Target, general stress protein 26 from Alphaproteobacteria: MTKDHHDDTDMTPAEVQDRIWELAKKIDICMFTTWDGERQRSRPLSARVHRDQHAIYFLVDIEGHKNGEIERYPFVSLAWVDSGGHKYAVISGKAKLSNDRGKITELWSDWDKAWWEDANDPDIRLITVTPEDGELWDSPNRAVSLAKMAFAAVTGATPDMGDNAKVDL

Starting binder, a nanobody (VHH): EVQLVESGGGLVQPGGSLRLSCAASGGTVSTFPIGWFRQAPGKEREFVAAISQILGKTAYADSVKGRFTISADNSKNTAYLQMNSLKPEDTAVYYCAKYSGSDYGDWGQGTLVTVSS

A model of the two together, with the target as the first chain:
Amino acid sequence: MTKDHHDDTDMTPAEVQDRIWELAKKIDICMFTTWDGERQRSRPLSARVHRDQHAIYFLVDIEGHKNGEIERYPFVSLAWVDSGGHKYAVISGKAKLSNDRGKITELWSDWDKAWWEDANDPDIRLITVTPEDGELWDSPNRAVSLAKMAFAAVTGATPDMGDNAKVDL
Amino acid sequence: EVQLVESGGGLVQPGGSLRLSCAASGGTVSTFPIGWFRQAPGKEREFVAAISQILGKTAYADSVKGRFTISADNSKNTAYLQMNSLKPEDTAVYYCAKYSGSDYGDWGQGTLVTVSS
């Protein structure tokens, strides 16, 4: 039979990282998964993807149940799905909840008037997710690729692509 | 890239009704928030209404609540703005747009609505 994916001819780690960031930004809304101490919980959230800051931001309401979950269990999973194109991306990272008014004001846009009157609404909170790992599925009829993202874009380090167990199976 | 095409604008008398359409291609309307904005001559663009099917939310500017209804028809890949009880101050070019959390989304070319006696 075929032994094709040992060739590693499709994408470099940097190209996979580029595709993950591109897909996350294009799709926007992700499934945001947290641990509540007992079970995983997921909900859709609008993601503000800022690759240049190595961050993904969410403006959320102060009373959201996930806020307490993140403070205790900060590792989260973000999943973007383009079912029409059979493309999927997952970013795993560390979430931090804050009341950073400067950043909230910076991220504020006309769209947010649909949910809050203005950026000064005291119920707005910021979730900042710092990406650590990413995975990409980009075709229904090809082997999928796994890629790790560099944890710190500030260092300029090339993303480390770990052992690809899916390629070997 | 999502492409958006507005239609349904025109001249209508005060108290009348009009339905705007926003047909999408290159993307699926059920998977991203869509909004309507308007811009009257000499004024800044203002938010009118938005729908997110994934988030299960709709929202309206105070100036149009109770008069305008946003909806979507997934089988036609189209969002709609039903405008009732129109007033002269509703006169504007209406744009639909795809929401993007990090910057402005994709915009249509606009459709003119004139409410005049």

The site combines a helical stretch of the target carrying W111, A114 and W115, the nonpolar strand residues I29 and P44, and a polar edge around K26 and D28. The starting binder covers the nonpolar surface with CDR2 and with P33 of CDR1, while CDR3 hydrogen-bonds to the polar edge. Numbering is sequential along each chain, with no antibody scheme, and all substitutions are in the binder.

All structures and binding outcomes here are computational estimates, and none has been measured. Each mutant is built on and compared with the reference, the best design up to that point.

The first mutant, G35Y, replaces a CDR1 glycine that has no consistent contact with the target. Introduced into this binder, it is predicted to be neutral, and it is not kept. The tyrosine lies against target W111 and hydrogen-bonds to its backbone. Binder S52, A97 and W107 gain contacts while A50 loses one, so a busier interface need not be a better one.

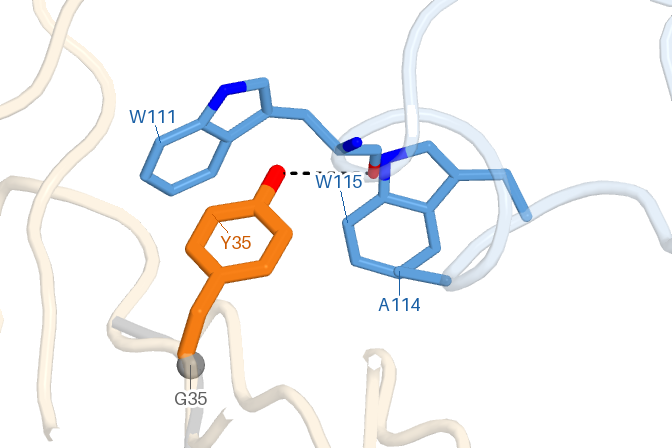
G35Y beside target W111, A114 and W115, with the old side chain gray, the new one orange and target residues blue. Dashes in these pictures mark polar contacts in a single prediction; the description keeps to bonds found in a majority of the models.

K57F changes a CDR2 lysine that rests on target W115. Should it be adopted, the target is expected to be held about as tightly, so K57 stays. The phenylalanine reaches target A114 as well as W115, with no evident benefit from the added nonpolar contact.

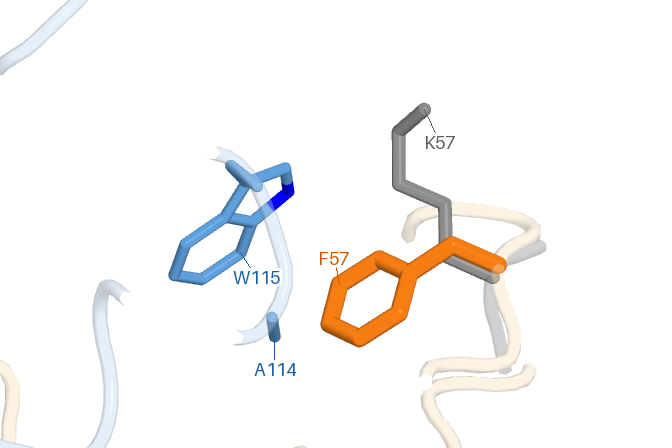
K57F with target A114 and W115.

In CDR3, S102I replaces a serine that grazes target K25, V49 and H50. Predicted binding by this mutant trails that of the reference. It cannot be placed on the target with confidence, so its contacts are unknown. A branched hydrophobic side chain may be a poor match for this largely polar edge.

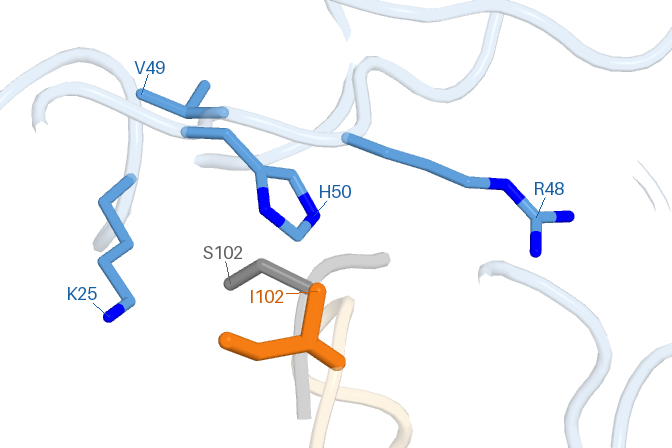
S102I near target K25, R48, V49 and H50.

L55F and Y104W come together. Binder L55, in CDR2, sits on target I29 and P44, while Y104, in CDR3, has no steady partner. The pair is a predicted improvement for binding and becomes the reference. F55 keeps the leucine's contacts and adds target L45 and W115, whereas W104 only brushes target W111. The phenyl ring plausibly helps by bridging the strand and helix surfaces, though this mutant cannot divide the credit between the substitutions.

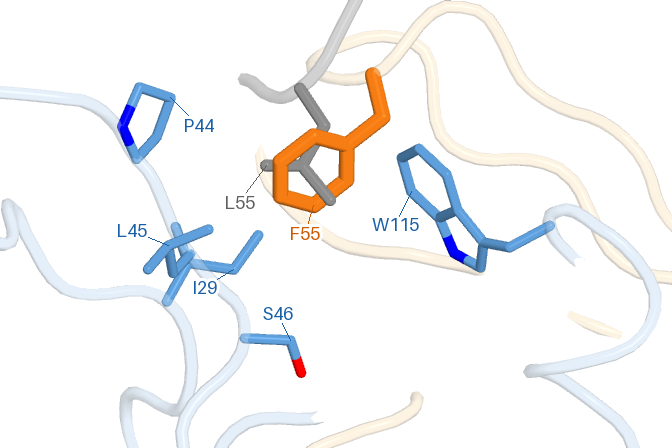
L55F among target I29, P44, L45, S46 and W115.

F55H alters the ring that now meets target I29, P44, L45 and W115. With histidine there, the target is expected to be held far more weakly. No reliable pose emerges. Histidine is smaller and more polar than phenylalanine, which suggests that this patch needs hydrophobic surface more than it needs a ring.

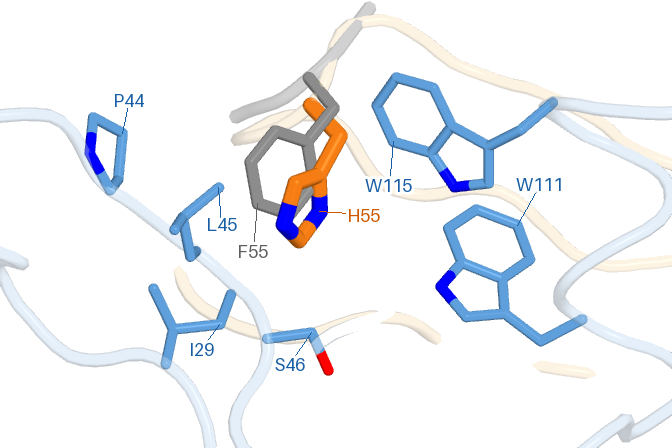
F55H laid onto the reference pose, with target I29, P44, L45, S46, W111 and W115.

G101D and S102K put charges into CDR3, where the G101 backbone hydrogen-bonds to target D28 and S102 lightly touches target R48. Modelled binding falls far behind that of the reference, and the mutant's placement is uncertain. The loop may need glycine's flexibility, or the new charges may be repelled by target D28 and R48, respectively.

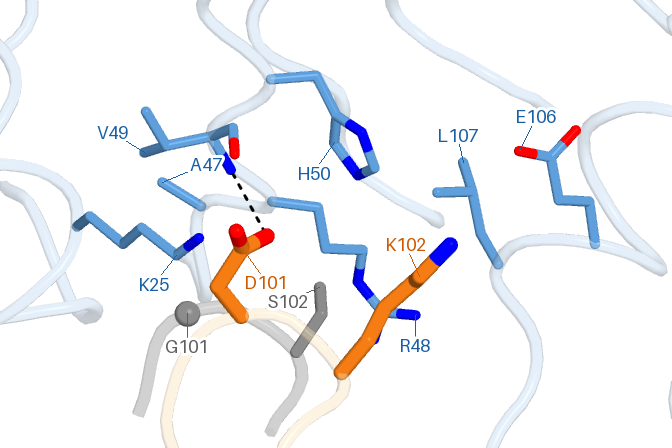
G101D and S102K with target K25, A47, R48, V49, H50, E106 and L107.

P33I replaces the CDR1 proline lying against target W111. In this binder, the substitution is a large predicted improvement, and it is carried forward. I33 lies against the same tryptophan, and elsewhere binder D62 gains a salt bridge to target K113. The local contacts do not explain so large a gain. Isoleucine may fit the indole ring better, or removing proline's backbone constraint may let the binder settle differently.

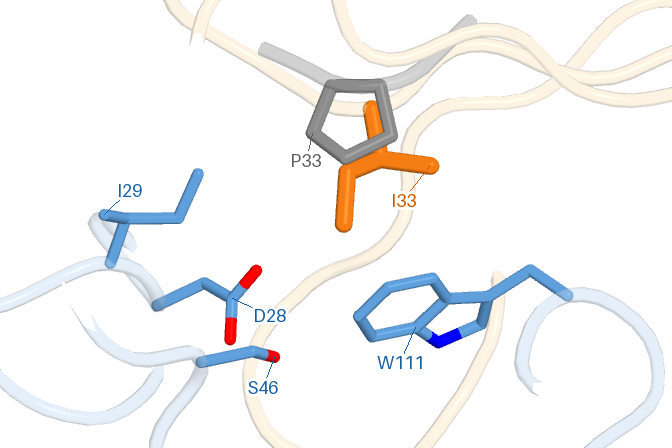
P33I with target D28, I29, S46 and W111.

I54R changes a CDR2 isoleucine in contact with target I29. Should it be adopted, the predicted hold on the target will be much weaker. The arginine only skims I29, so the likely cost is the exchange of snug hydrophobic packing for a charge with no partner.

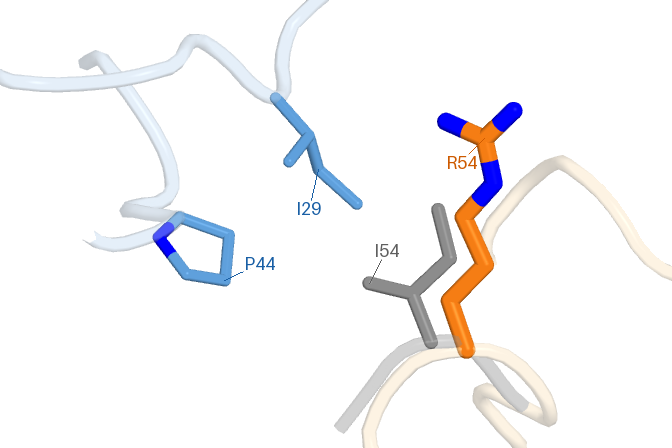
I54R beside target I29 and P44.

S100N lengthens a CDR3 residue that just reaches target K25. Computed binding by the mutant resembles that of the reference, and serine is retained. The asparagine makes fuller contact with K25, while binder D62 comes close to the like-charged target E117. These effects may cancel, or both may simply be small.

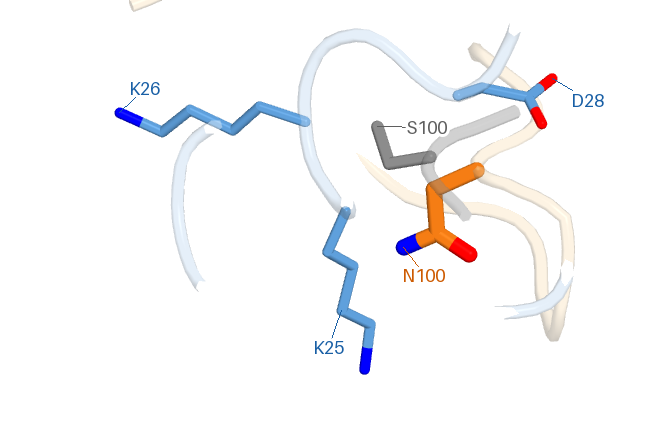
S100N with target K25, K26 and D28.

The next mutant combines K57I with G101K. In the reference, K57 lies across target A114 and W115, and G101 has glancing contact with target D28, A47 and R48. Together the substitutions are a large setback for predicted binding. With no trustworthy pose and two loops changed at once, the loss cannot be assigned to either.

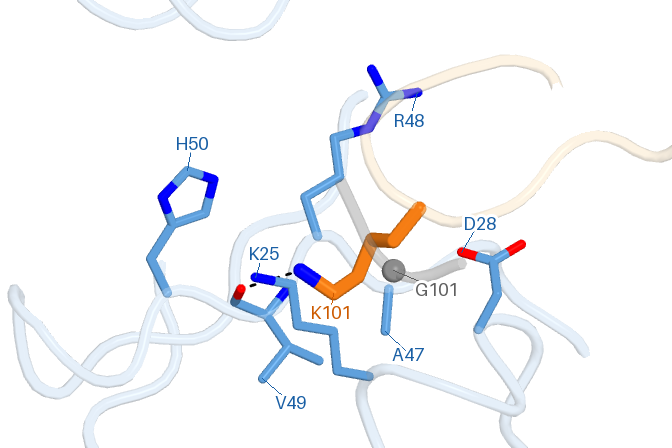
G101K near target K25, D28, A47, R48, V49 and H50.

G101M and S102Q change that same glycine and the neighboring serine, which rests on target H50. If both are adopted, the target is expected to be held more weakly. M101 meets target K26, and Q102 contacts target K25, R48 and V49, hydrogen-bonding to the V49 backbone. However, binder K98 loses its hydrogen bond to the target K26 backbone, and binder Y99 leaves target W111. The longer side chains seem to gain their contacts at the expense of the rest of the loop.

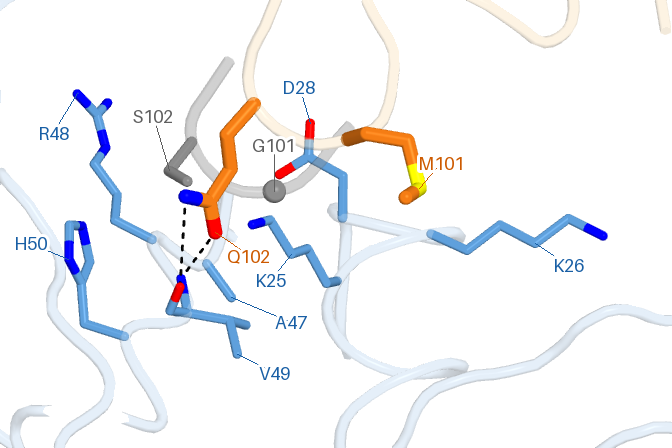
G101M and S102Q with target K25, K26, D28, A47, R48, V49 and H50.

K57L is a single substitution of the lysine over target A114 and W115. Its predicted binding trails that of the reference by a wide margin. Leucine touches the same residues, so the contacts do not account for the drop. Since phenylalanine is tolerated in the starting binder, lost charge alone is a doubtful explanation. Side-chain shape or the changed background may matter.

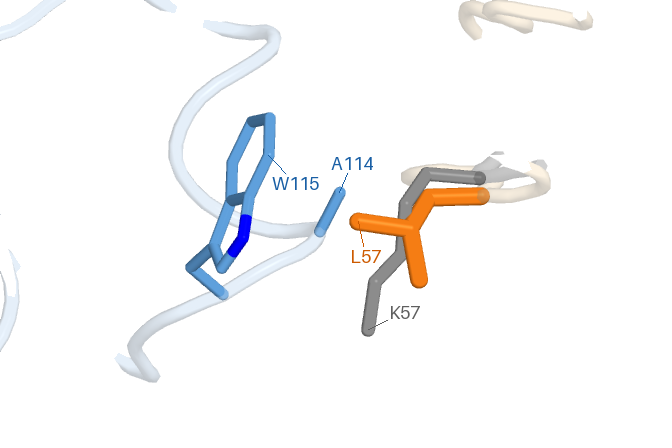
K57L beside target A114 and W115.

Y99R replaces a CDR3 tyrosine that leans on target W111. Introduced here, it is a predicted improvement and gives the new reference. R99 lies against target D28 and hydrogen-bonds to target S109, and binder S102 gains a hydrogen bond to target H50. A long, positive hydrogen-bond donor probably suits the space by the aspartate and serine, enough to outweigh the nearby positive charge of target R48.

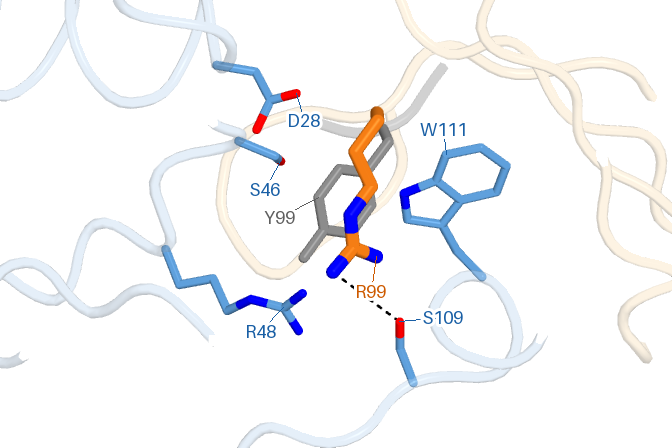
Y99R among target D28, S46, R48, S109 and W111.

F55W and G101R enlarge two residues. F55 covers target I29, P44, L45 and W115, while the G101 backbone hydrogen-bonds to target D28 and to the backbone of target K25. Should the pair be adopted, the modelled hold will be far weaker. W55 adds target W111 and a hydrogen bond to the P44 backbone. R101 keeps the K25 bond and forms a salt bridge with target E22, but no longer bonds to D28. Binder S100 and S102 find new backbone partners, while R99 loses its bond to target S109 and S102 leaves target H50. A rearranged CDR3 may be the cost, although neither substitution is tested alone.

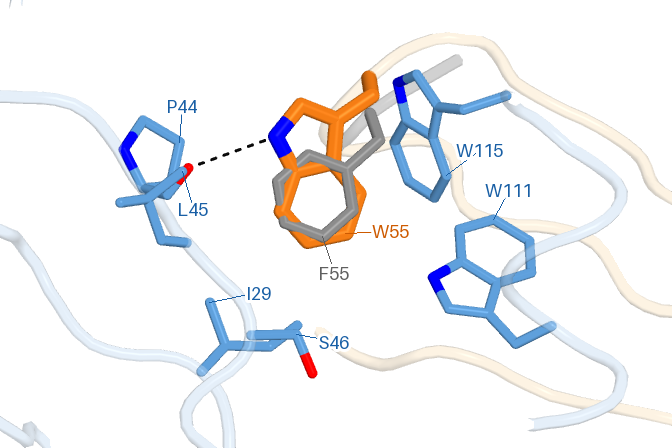
F55W with target I29, P44, L45, S46, W111 and W115.

W104L shrinks a CDR3 residue that has only marginal contact with target W111. Predicted binding by this mutant falls short of the reference. The leucine has no steady target contact. Binder S52 and A59 come off W111 and R99 loses its bond to target S109, though framework F37 and F47 gain contacts. The tryptophan may therefore act indirectly, supporting the way the binder sits.

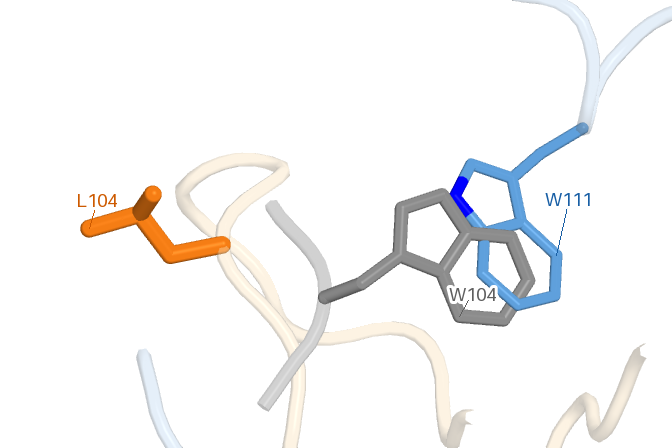
W104L near target W111.

F55S and K57I both fall in CDR2, where F55 spans target I29, P44, L45 and W115, and K57 covers target A114 and W115. In this binder, they are a major predicted setback, and no dependable pose results. Serine presumably leaves the hydrophobic patch uncovered, but the K57L result suggests that position 57 could contribute too.

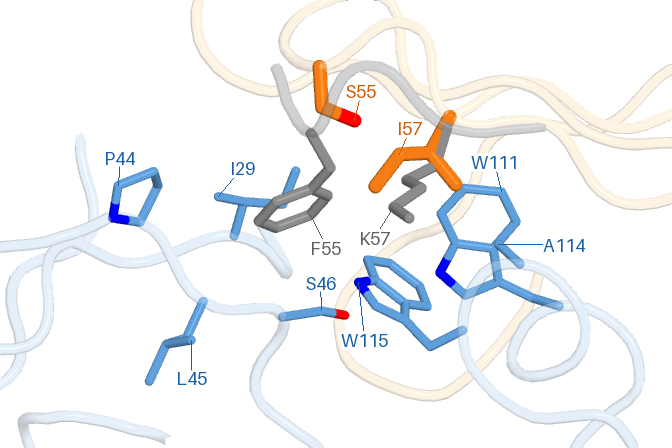
F55S and K57I laid onto the reference pose, with target I29, P44, L45, S46, W111, A114 and W115.

The best design overall carries P33I, L55F, Y99R and Y104W. Its interface is modelled with confidence, and it is predicted to bind far better than the starting binder.

Final sequence: EVQLVESGGGLVQPGGSLRLSCAASGGTVSTFIIGWFRQAPGKEREFVAAISQIFGKTAYADSVKGRFTISADNSKNTAYLQMNSLKPEDTAVYYCAKRSGSDWGDWGQGTLVTVSS

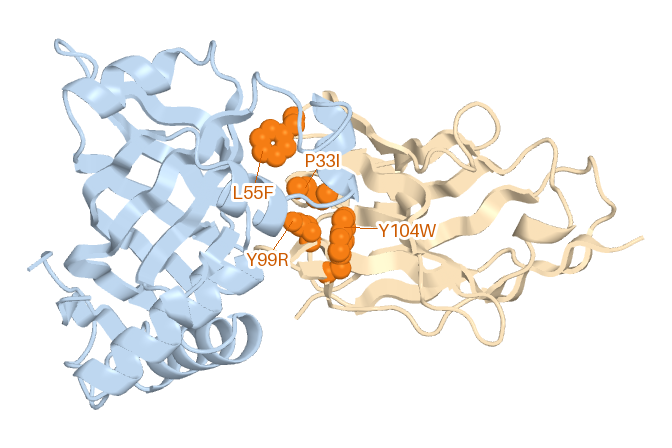
The whole final complex, with the target pale blue, the binder pale orange and side chains that differ from the start as orange spheres.

For this target, the predictions favor hydrophobic cover over I29, P44, L45, W111 and W115. On the binder, that means isoleucine at 33 and 54 and phenylalanine at 55, with lysine kept at 57 against the helix and tryptophan at 104 as a likely indirect support. At the polar edge they favor a hydrogen-bonding CDR3: K98 to the backbone of target K26, arginine at 99 by target D28 and S109, glycine at 101 bonding through its backbone, and serine at 102 against target H50.

The predictions argue against polar or charged residues at binder positions 54 and 55, branched aliphatic ones at 57, and larger side chains at 101 and 102, although 101 is only ever changed alongside another position. Above all, they disfavor extra contacts that come at the expense of the existing CDR3 hydrogen bonds.